The surface this binder covers combines a helix bearing aromatic and charged side chains with neighboring strands and largely polar loops. It belongs to a RimJ/RimL family protein N-acetyltransferase from Thermomonosporaceae, and the binder is a helical miniprotein of 66 residues. All structures and binding outcomes here are computed predictions, and none comes from an assay.

Target sequence: MDAFRGDVRLEGERLVLRPFGLDDAPALIDAIRAGEDFLPPNFPDALEAEPLAWFLREGVHKVQRFGLGIHLAVTDRDTGDLRGTIGLFRVNWSHLTSEVGYGMRPSARGRGYATEALSLVSDWALRHCGLFRVELRAMVTNHASIRVARKAGYLREGIARGAERDADGVSRDMVVFSRIATDPPPDGAPRRPPDGASEKLVADDVEGRHR

Starting binder: MTEEEKYELLVKLMRLYVKEMRYYDENGRYTKLFKDIENRLSKALAFFPDDVIREVKEEAKKEDEQ

A model of the two together, with the target as the first chain:
């Protein structure tokens, strides 16, 4: 709980996950004007500079302060460029569960960034925030998200039949994945040569927005 | 929306959110409405100071316990 509400900065090999800030406004404006679809639903979808500044300063952080969720900017470690978003939602402190979702900008897809971001936030949630379970759901047709989940150490639990409605209002089956606090660390497991090779091949796959 | 309408929406959404958490505690799953409630609550939170949000959340919890 205390780590969840504190200042969050998760540093990986190629990425830094951090709260959104005012400096992200130009990249967000550019992405929204270009029609990029990687932002959570509660982000503004018609951006003016002053309302966006308010949102980045205060609005985006409200869910974290009240324990409902968290939104993190996925940034390039070397350049600081905004690569996407990742966050926790449906956080339940009675059962110590959460769902995770992410969205990668088109220019950042197929580079292994989603896998690194997912591993970082999942490790943080399970090892530092006191959550016991993090769940990831993907449409059964979203092969890129399914591969990302497996690479980040998530185990497949099955199909949640008709669990979510798509943009056309059609109920869709979702593959359910999870990591739990008692799972071994994915980076601590012995590396398998096919696994390393498979990650390179899979890393070329494009991953879009995921909820 | 007027400020009063925004406040009434916050109260409504917080009440629904608290009920969804109770439903999960009892059933091990959320209703199909929860994702929409969560998204709309997240948007509504942006309009209010933290002390107002905290008070609304506390009141919703008290009402749910009755």
């Amino acid at each position: 709980m205390d780590a969840f509400r504190g200042d969050v900065r998760l540093e990986g090999e190629r990425l830094v996950l951090r709260p959104f800030g005012l400096d992200d406004a130009p990249a967000l404006i550019d992405a929204i004007r270009a029609g990029e679809d990687f932002l959570p639903p509660n982000f503004p979808d018609a951006l003016e500079a002053e309302p966006l500044a308010w949102f980045l300063r205060e609005g985006v952080h409200k869910v974290q302060r009240f324990g409902l969720g968290i939104h993190l900017a996925v940034t390039d470690r070397d350049t600081g460029d905004l690569r996407g978003t990742i966050g926790l939602f449906r956080v339940n402190w009675s059962h110590l569960t959460s769902e995770v979702g992410y969205g990668m900008r088109p220019s950042a897809r197929g580079r292994g960034y989603a896998t690194e971001a997912l591993s970082l936030v999942s490790d943080w949630a399970l090892r530092h925030c006191g959550l016991f379970r993090v769940e990831l759901r993907a449409m059964v047709t979203n092969h890129a998200s399914i591969r990302v989940a497996r690479k980040a150490g998530y185990l497949r639990e099955g199909i949640a039949r008709g669990a979510e409605r798509d943009a056309d209002g059609v109920s869709r089956d979702m593959v359910v994945f999870s990591r739990i606090a008692t799972d071994p660390p994915p980076d601590g497991a012995p590396r398998r040569p096919p696994d390393g090779a498979s990650e390179k091949l899979v890393a070329d796959d494009v991953e879009g927005r995921h909820r | 929306m007027t400020e009063e309408e925004k406040y009434e929406l916050l109260v409504k959404l917080m009440r629904l959110y608290v009920k969804e958490m109770r439903y999960y505690d009892e059933n091990g799953r959320y209703t199909k409405l929860f994702k929409d409630i969560e998204n709309r609550l997240s948007k509504a939170l942006a309009f209010f100071p933290d002390d107002v949000i905290r008070e609304v959340k506390e009141e919703a919890k008290k009402e749910d316990e009755q």

Each design makes substitutions in the current lead, the best binder so far, which at first is the starting sequence.

## Design 1: Glu38

Binder Glu38, in helix 2, lies against target Arg90, forming a salt bridge and a hydrogen bond to its backbone. What does Glu38 to Met do to binding?

It greatly impairs predicted binding, and no reliable complex emerges. Methionine has similar reach but no carboxylate, so the lost polar contacts are the likely cause.

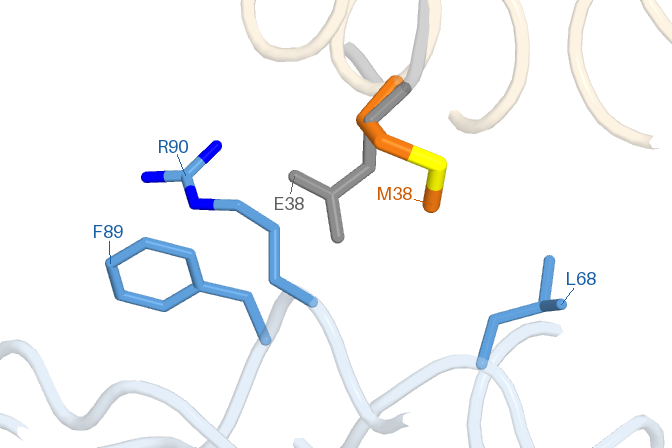
Glu38 to Met, overlaid on the earlier pose near target Leu68, Phe89 and Arg90, with the old side chain gray, the new one orange and target residues blue. Dashes in these pictures mark polar contacts in a single prediction; a bond that most other predictions lack is treated as absent in the text.

## Design 2: Met21

Binder Met21, in helix 1, rests on target Asn92. Does Met21 to Gln make a tighter or a looser binder?

A much tighter one is predicted. Gln21 hydrogen-bonds to target Asn92 and the backbone of target Val91. Elsewhere, binder Tyr24 gains a hydrogen bond to target Thr97, while binder Lys43 loses one to the backbone of target Pro41. The amide probably satisfies polar groups that methionine could only cover. This design becomes the current lead, carrying Gln21 forward.

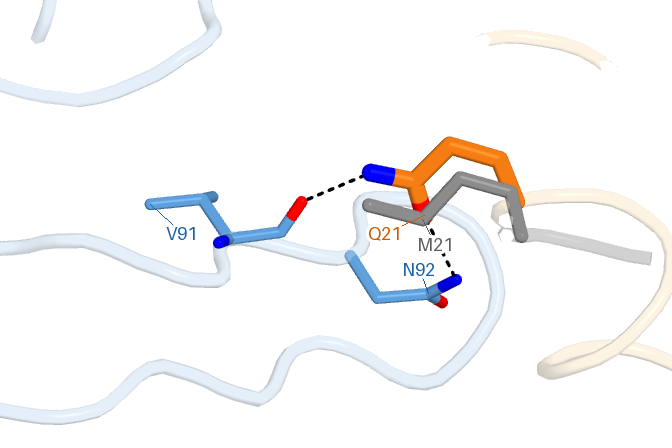
Met21 to Gln beside target Val91 and Asn92.

## Design 3: Tyr17, Tyr24 and Glu38

In helix 1, binder Tyr17 touches target Leu68, and binder Tyr24 contacts target Asn92, His95 and Thr97. Binder Glu38 pairs with target Arg90. Is binding lost with Tyr17 to Ala, Tyr24 to Phe and Glu38 to Gln?

Yes, predicted binding declines sharply, and the binder's placement becomes uncertain. A ring, a hydroxyl and a charge disappear together, so their costs cannot be separated.

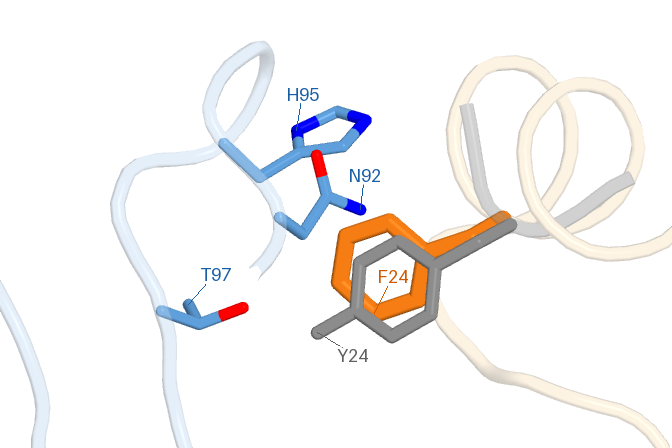
Tyr24 to Phe with target Asn92, His95 and Thr97.

## Design 4: Asp25, Leu45 and Lys57

Binder Asp25, in helix 1, hydrogen-bonds to target Asn92, Ser94 and, through its backbone, His95. Binder Leu45, in helix 2, touches target Lys62 and Val63, and binder Lys57, in helix 3, bonds to the backbone of target Phe66. Would you agree that Asp25 to Gly, Leu45 to Met and Lys57 to Arg make a better binder?

No, predicted binding is about equal, and the current lead stays. Gly25 only grazes target His95, Met45 meets target Lys62, Phe66 and Leu68, and Arg57 keeps the backbone bond while leaning on target Phe66. Added packing may offset the lost hydrogen bonds.

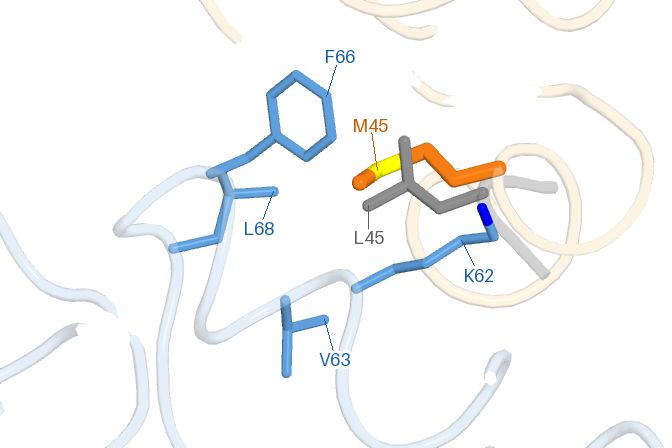
Leu45 to Met among target Lys62, Val63, Phe66 and Leu68.

## Design 5: Leu45

Binder Leu45 sits against target Lys62 and Val63. How does predicted affinity change with Leu45 to Met alone?

Predicted affinity holds steady, and the substitution is not kept. Met45 trades target Val63 for Phe66 and Leu68, and binder Arg54 settles against target Phe66. One set of hydrophobic contacts seems about as useful as the other.

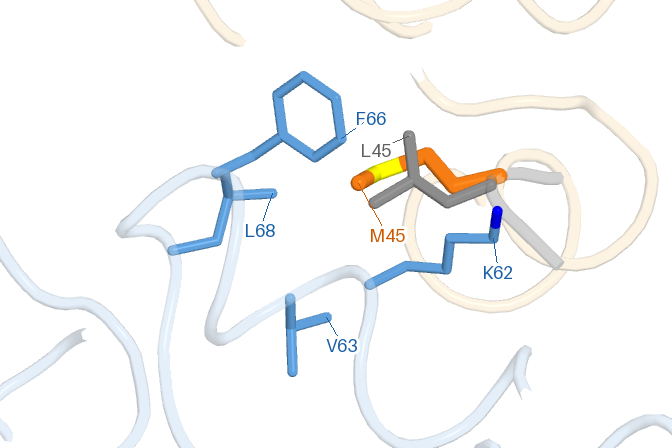
The single Leu45 to Met substitution with target Lys62, Val63, Phe66 and Leu68.

## Design 6: Tyr24

Binder Tyr24 lies across target Asn92 and His95, with hydrogen bonds to target His95 and Thr97. Does Tyr24 to Lys improve the fit?

No, modelled binding worsens greatly, with no dependable bound arrangement. A flexible, charged chain probably cannot replace a flat ring that also positions a hydroxyl.

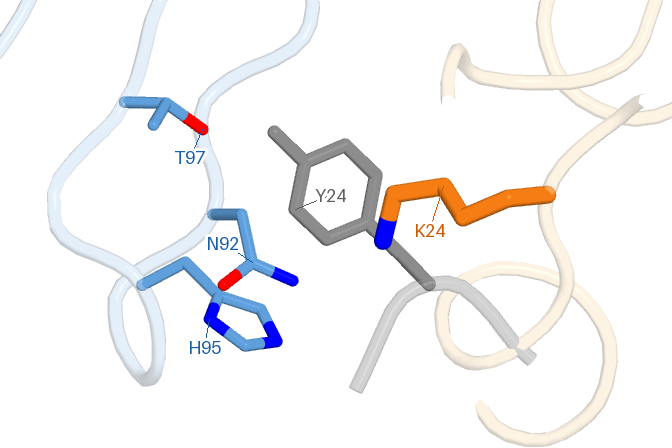
Tyr24 to Lys, overlaid on the earlier pose beside target Asn92, His95 and Thr97.

## Design 7: Pro49

Binder Pro49, in the loop between helices 2 and 3, only brushes target Lys62. How does Pro49 to Ala affect binding?

It severely impairs predicted binding and leaves the complex uncertain. The contacts do not explain this. Proline restricts the backbone and may hold the adjoining helices in position.

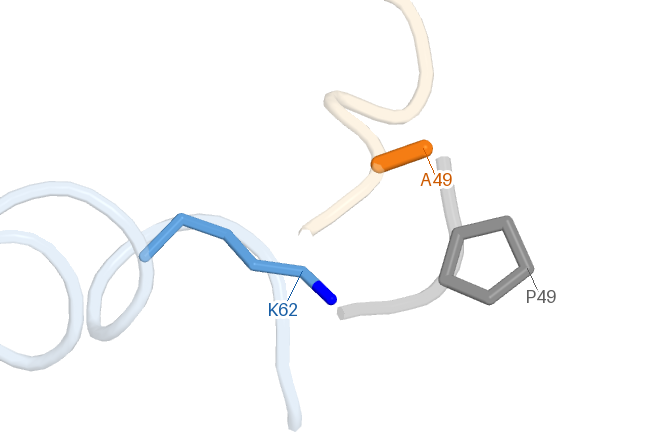
Pro49 to Ala, overlaid on the earlier pose near target Lys62.

## Design 8: Asp25, Ala46 and Arg54

Binder Asp25 bonds to the target's Asn92 loop, binder Ala46 in helix 2 touches target Gly59, and binder Arg54 in helix 3 skims target Phe66. Is binding tighter or looser with Asp25 to Asn, Ala46 to Leu and Arg54 to Met?

Looser, by prediction. Asn25 bonds to target Asn92 and His95, Leu46 reaches target Trp54, Phe55 and Gly59, and Met54 rests on target Phe66. Target Arg90 gains a backbone bond from binder Tyr30 but loses contact with binder Lys35 and its salt bridge to binder Glu38. The extra packing brings no net benefit, and no single substitution can be blamed.

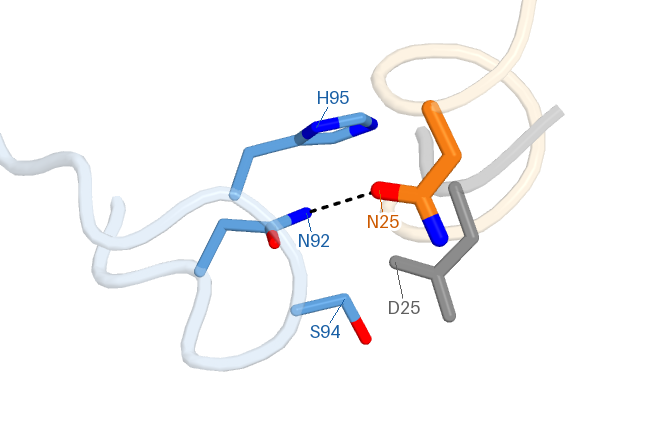
Asp25 to Asn beside target Asn92, Ser94 and His95.

## Design 9: Tyr17

Binder Tyr17 leans on target Leu68. Is binding lost with Tyr17 to Leu?

Yes, computed binding drops steeply, and the binder cannot be placed reliably. Leucine is hydrophobic too, which suggests that the site needs tyrosine's reach or flat shape.

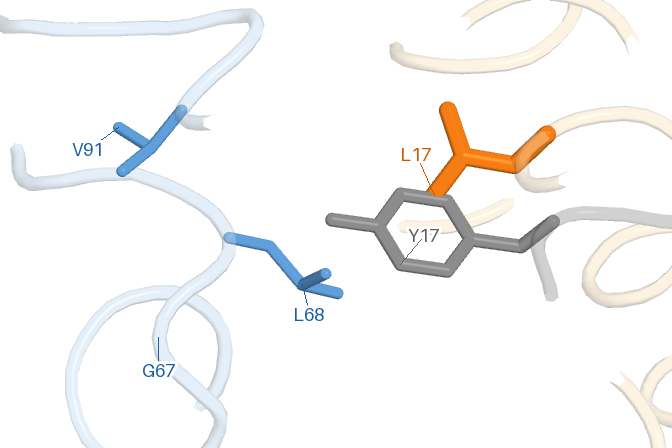
Tyr17 to Leu with target Gly67, Leu68 and Val91.

## Design 10: Asp25

Binder Asp25 hydrogen-bonds to target Asn92, Ser94 and His95. Is it fair to claim that Asp25 to Phe beats the current lead?

No, it is predicted to bind far worse. Phe25 touches target His95 without those bonds, and binder Glu38 loses its salt bridge to target Arg90. Glycine also gives up the bonds in design 4 at no net cost, so a bulky ring against this polar loop may be the larger problem.

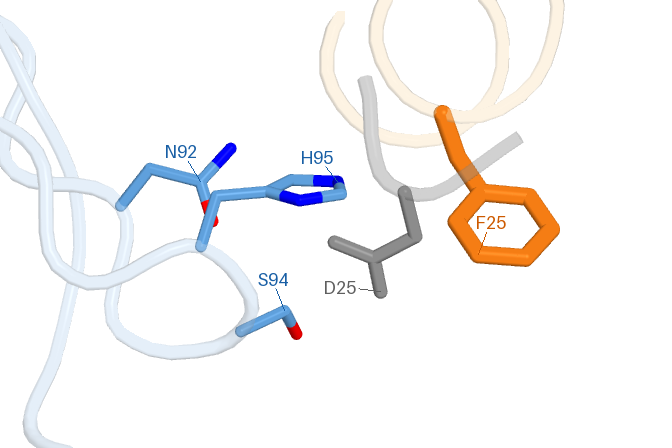
Asp25 to Phe beside target Asn92, Ser94 and His95.

## Design 11: Glu38, Phe48 and Arg54

Binder Glu38 engages target Arg90, the backbone of binder loop residue Phe48 bonds to target Lys62, and binder Arg54 grazes target Phe66. What happens to predicted affinity with Glu38 to Val, Phe48 to Ala and Arg54 to Trp?

Predicted affinity falls a long way, with no trustworthy complex to inspect. Given design 1, losing the carboxylate could suffice, though the other substitutions may contribute.

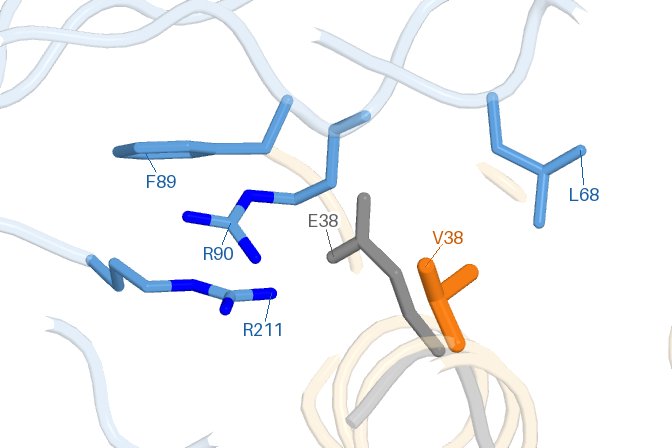
Glu38 to Val, overlaid on the earlier pose near target Leu68, Phe89, Arg90 and Arg211.

## Design 12: Tyr24

Binder Tyr24 covers target Asn92 and His95 and bonds to target Thr97. Does Tyr24 to Leu complement this patch better?

No, predicted binding is much worse, and the docking is uncertain. With both lysine and leucine faring poorly, the patch appears to need the ring, its hydroxyl or both.

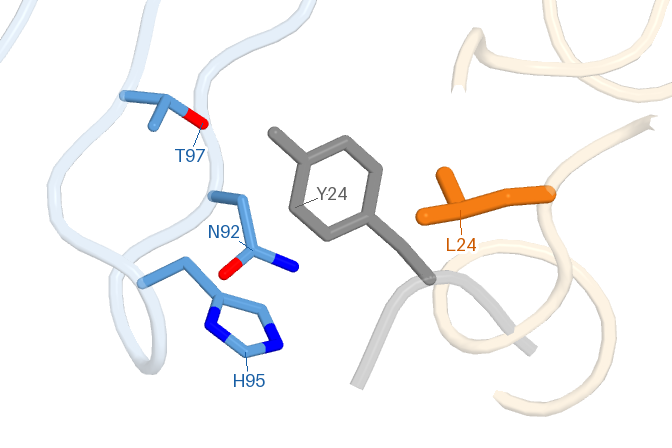
Tyr24 to Leu, overlaid on the earlier pose beside target Asn92, His95 and Thr97.

## Design 13: Tyr30

Binder Tyr30, in the loop after helix 1, lies against target Arg90. What does Tyr30 to Leu do to binding?

It strongly impairs modelled binding, leaving no convincing placement. An aromatic face can interact favorably with arginine's flat, charged group, which leucine probably cannot match.

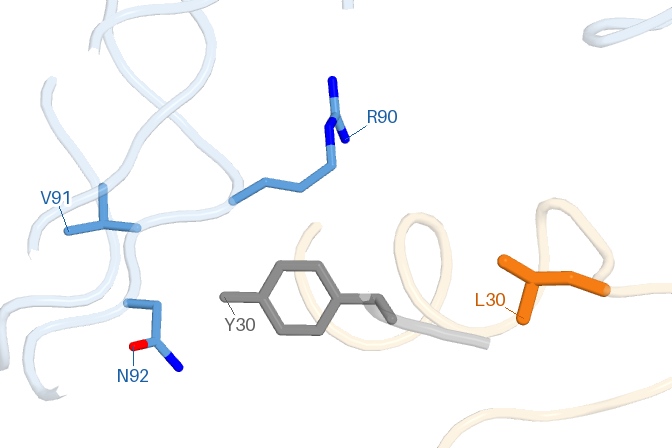
Tyr30 to Leu, overlaid on the earlier pose near target Arg90, Val91 and Asn92.

## Design 14: Lys35, Ile53 and Lys57

Binder Lys35, in helix 2, forms a salt bridge with target Glu164 and contacts target Arg90 and Arg211. In helix 3, binder Ile53 touches target Lys62 and Phe66, and binder Lys57 bonds to the latter's backbone. Do Lys35 to Asp, Ile53 to Trp and Lys57 to Ile tighten or loosen binding?

They loosen it greatly in the prediction, and the new contacts cannot be read reliably. Aspartate may repel target Glu164 and tryptophan may crowd the target helix, but neither effect is isolated.

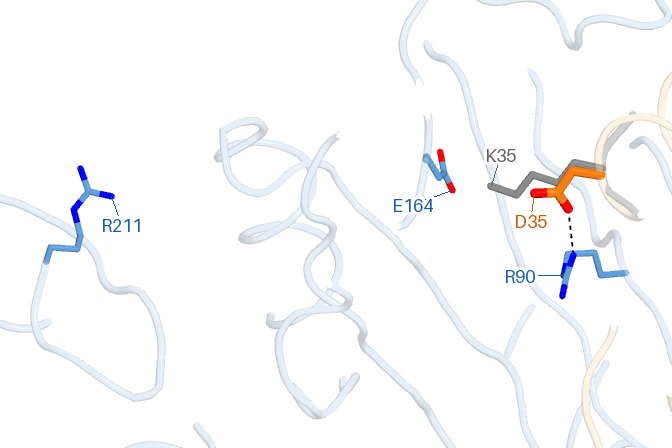
Lys35 to Asp with target Arg90, Glu164 and Arg211.

## Design 15: Tyr24, Ser42 and Leu45

Binder Tyr24 covers the target's Asn92 loop. In helix 2, binder Ser42 touches target Asn42, and binder Leu45 meets target Lys62 and Val63. Is binding lost with Tyr24 to Lys, Ser42 to Gly and Leu45 to Met?

Yes, predicted binding declines heavily, without a well-defined complex. Lys24 alone is damaging and Met45 alone is neutral, so lysine is the likely cause, although glycine could also weaken the helix.

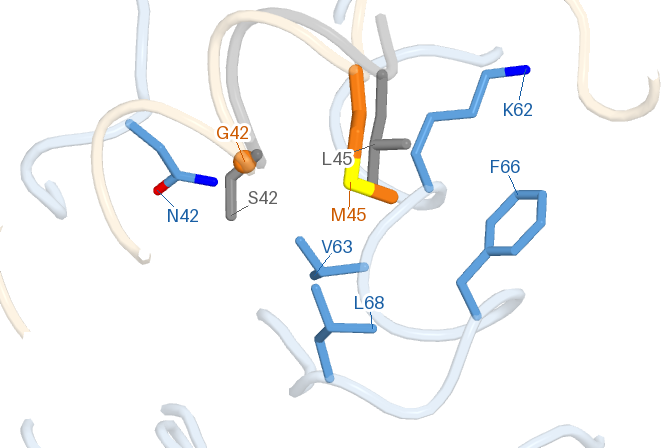
Leu45 to Met and Ser42 to Gly with target Asn42, Lys62, Val63, Phe66 and Leu68.

## Design 16: Tyr24, Tyr30 and Ser42

Binder Tyr24, Tyr30 and Ser42 rest on the target's Asn92 loop, Arg90 and Asn42, respectively. Would you agree that Tyr24 to Lys, Tyr30 to Phe and Ser42 to Gly improve on the current lead?

No, computed binding is far worse, and the binder's position is unresolved. Lys24 could again account for this, leaving open whether phenylalanine can serve at position 30.

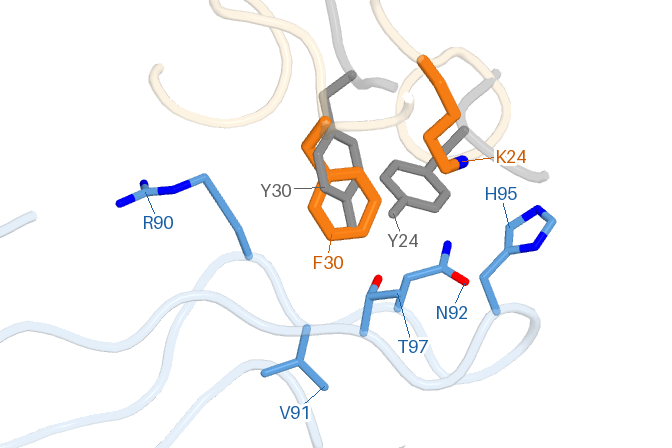
Tyr30 to Phe and Tyr24 to Lys, overlaid on the earlier pose near target Arg90, Val91, Asn92, His95 and Thr97.

## Design 17: Asp25, Ala46 and Lys57

Binder Asp25 bonds to target Asn92, Ser94 and His95, and binder Ala46 touches target Gly59. Binder Lys57 bonds to the backbone of target Phe66 and lies near the similarly charged target Arg5. How does predicted affinity respond to Asp25 to Asn, Ala46 to Ser and Lys57 to Met?

Predicted affinity rises, and all three substitutions enter the current lead. Asn25 bonds to target Asn92 and Ser94, Ser46 stays against target Gly59 and adds a backbone hydrogen bond to target Trp54, and Met57 lies on target Phe66. Binder Lys35 no longer sits close to target Arg90, and binder Glu38 loses its salt bridge there.

Less charge repulsion and the new contacts plausibly help. Asn25 also appears in the poorer design 8, hinting that its companions matter, but none can be credited alone.

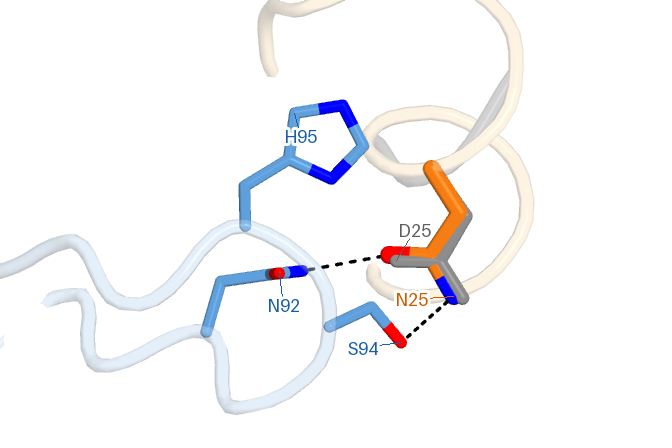
Asp25 to Asn with target Asn92, Ser94 and His95.

## Design 18: Tyr24, Ser42 and Pro49

In the current lead, binder Tyr24 contacts target Asn92, His95 and Thr97, binder Ser42 touches target Asn42, and binder Pro49 brushes target Lys62. Do Tyr24 to Lys, Ser42 to Gly and Pro49 to Asn improve complementarity?

No, predicted binding worsens greatly. Lys24 finds no lasting partner, Gly42 only skims target Asn42 and Val63, and Asn49 grazes target Lys62. Binder Asn25, Ser46 and Asp50 also lose interactions with target Ser94, Gly59 and Arg65, respectively. Replacing Tyr24 or Pro49 alone is costly, so both losses probably contribute.

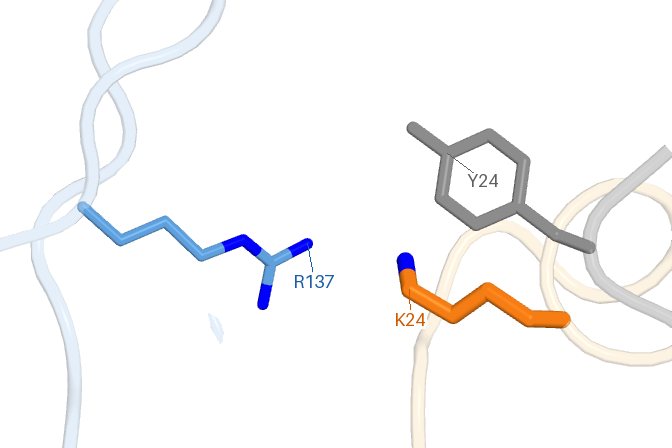
Tyr24 to Lys with target Arg137, the earlier binder overlaid on the new pose.

## What the target favors

The best binder by prediction is design 17, far ahead of the start and with a confidently modelled interface. It carries Met21 to Gln, Asp25 to Asn, Ala46 to Ser and Lys57 to Met.

Final binder: MTEEEKYELLVKLMRLYVKEQRYYNENGRYTKLFKDIENRLSKALSFFPDDVIREVMEEAKKEDEQ

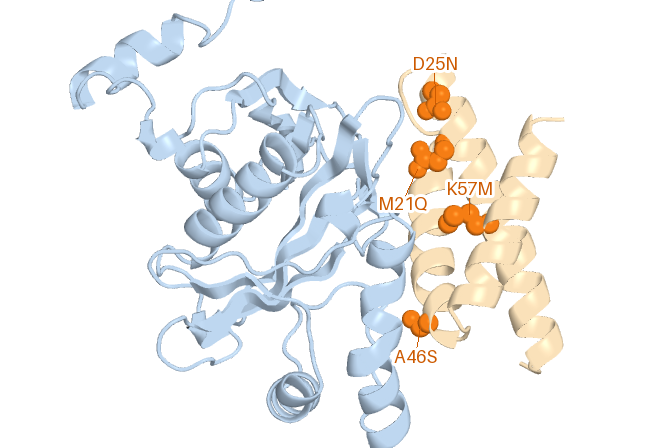
The final complex, with the target pale blue, the binder pale orange and side chains that differ from the start as orange spheres.

Against the target stretch from Val91 to Thr97, the predictions favor hydrogen-bonding side chains on the binder: glutamine at 21, the clearest single gain, tyrosine at 24, and a compact polar residue at 25. Around target Arg90 they favor binder Tyr30 and Glu38. The glutamate keeps its hydrogen bond to the target backbone in the best design, even without the salt bridge.

Near target Lys62, Val63, Phe66 and Leu68, the predictions favor hydrophobic cover from binder Tyr17 and either leucine or methionine at 45. The best design also has Ile53 and Met57 there, a small Ser46 facing target Gly59, and salt bridges from binder Asp50 to target Lys62 and Arg65 and from binder Lys35 to target Glu164, though none of these is tested alone.

The predictions argue against aliphatic replacements for binder Tyr17, Tyr24 and Tyr30, lysine at 24, a bulky ring at 25 and a nonpolar residue at 38. They also favor keeping binder Pro49, however little of the target it touches.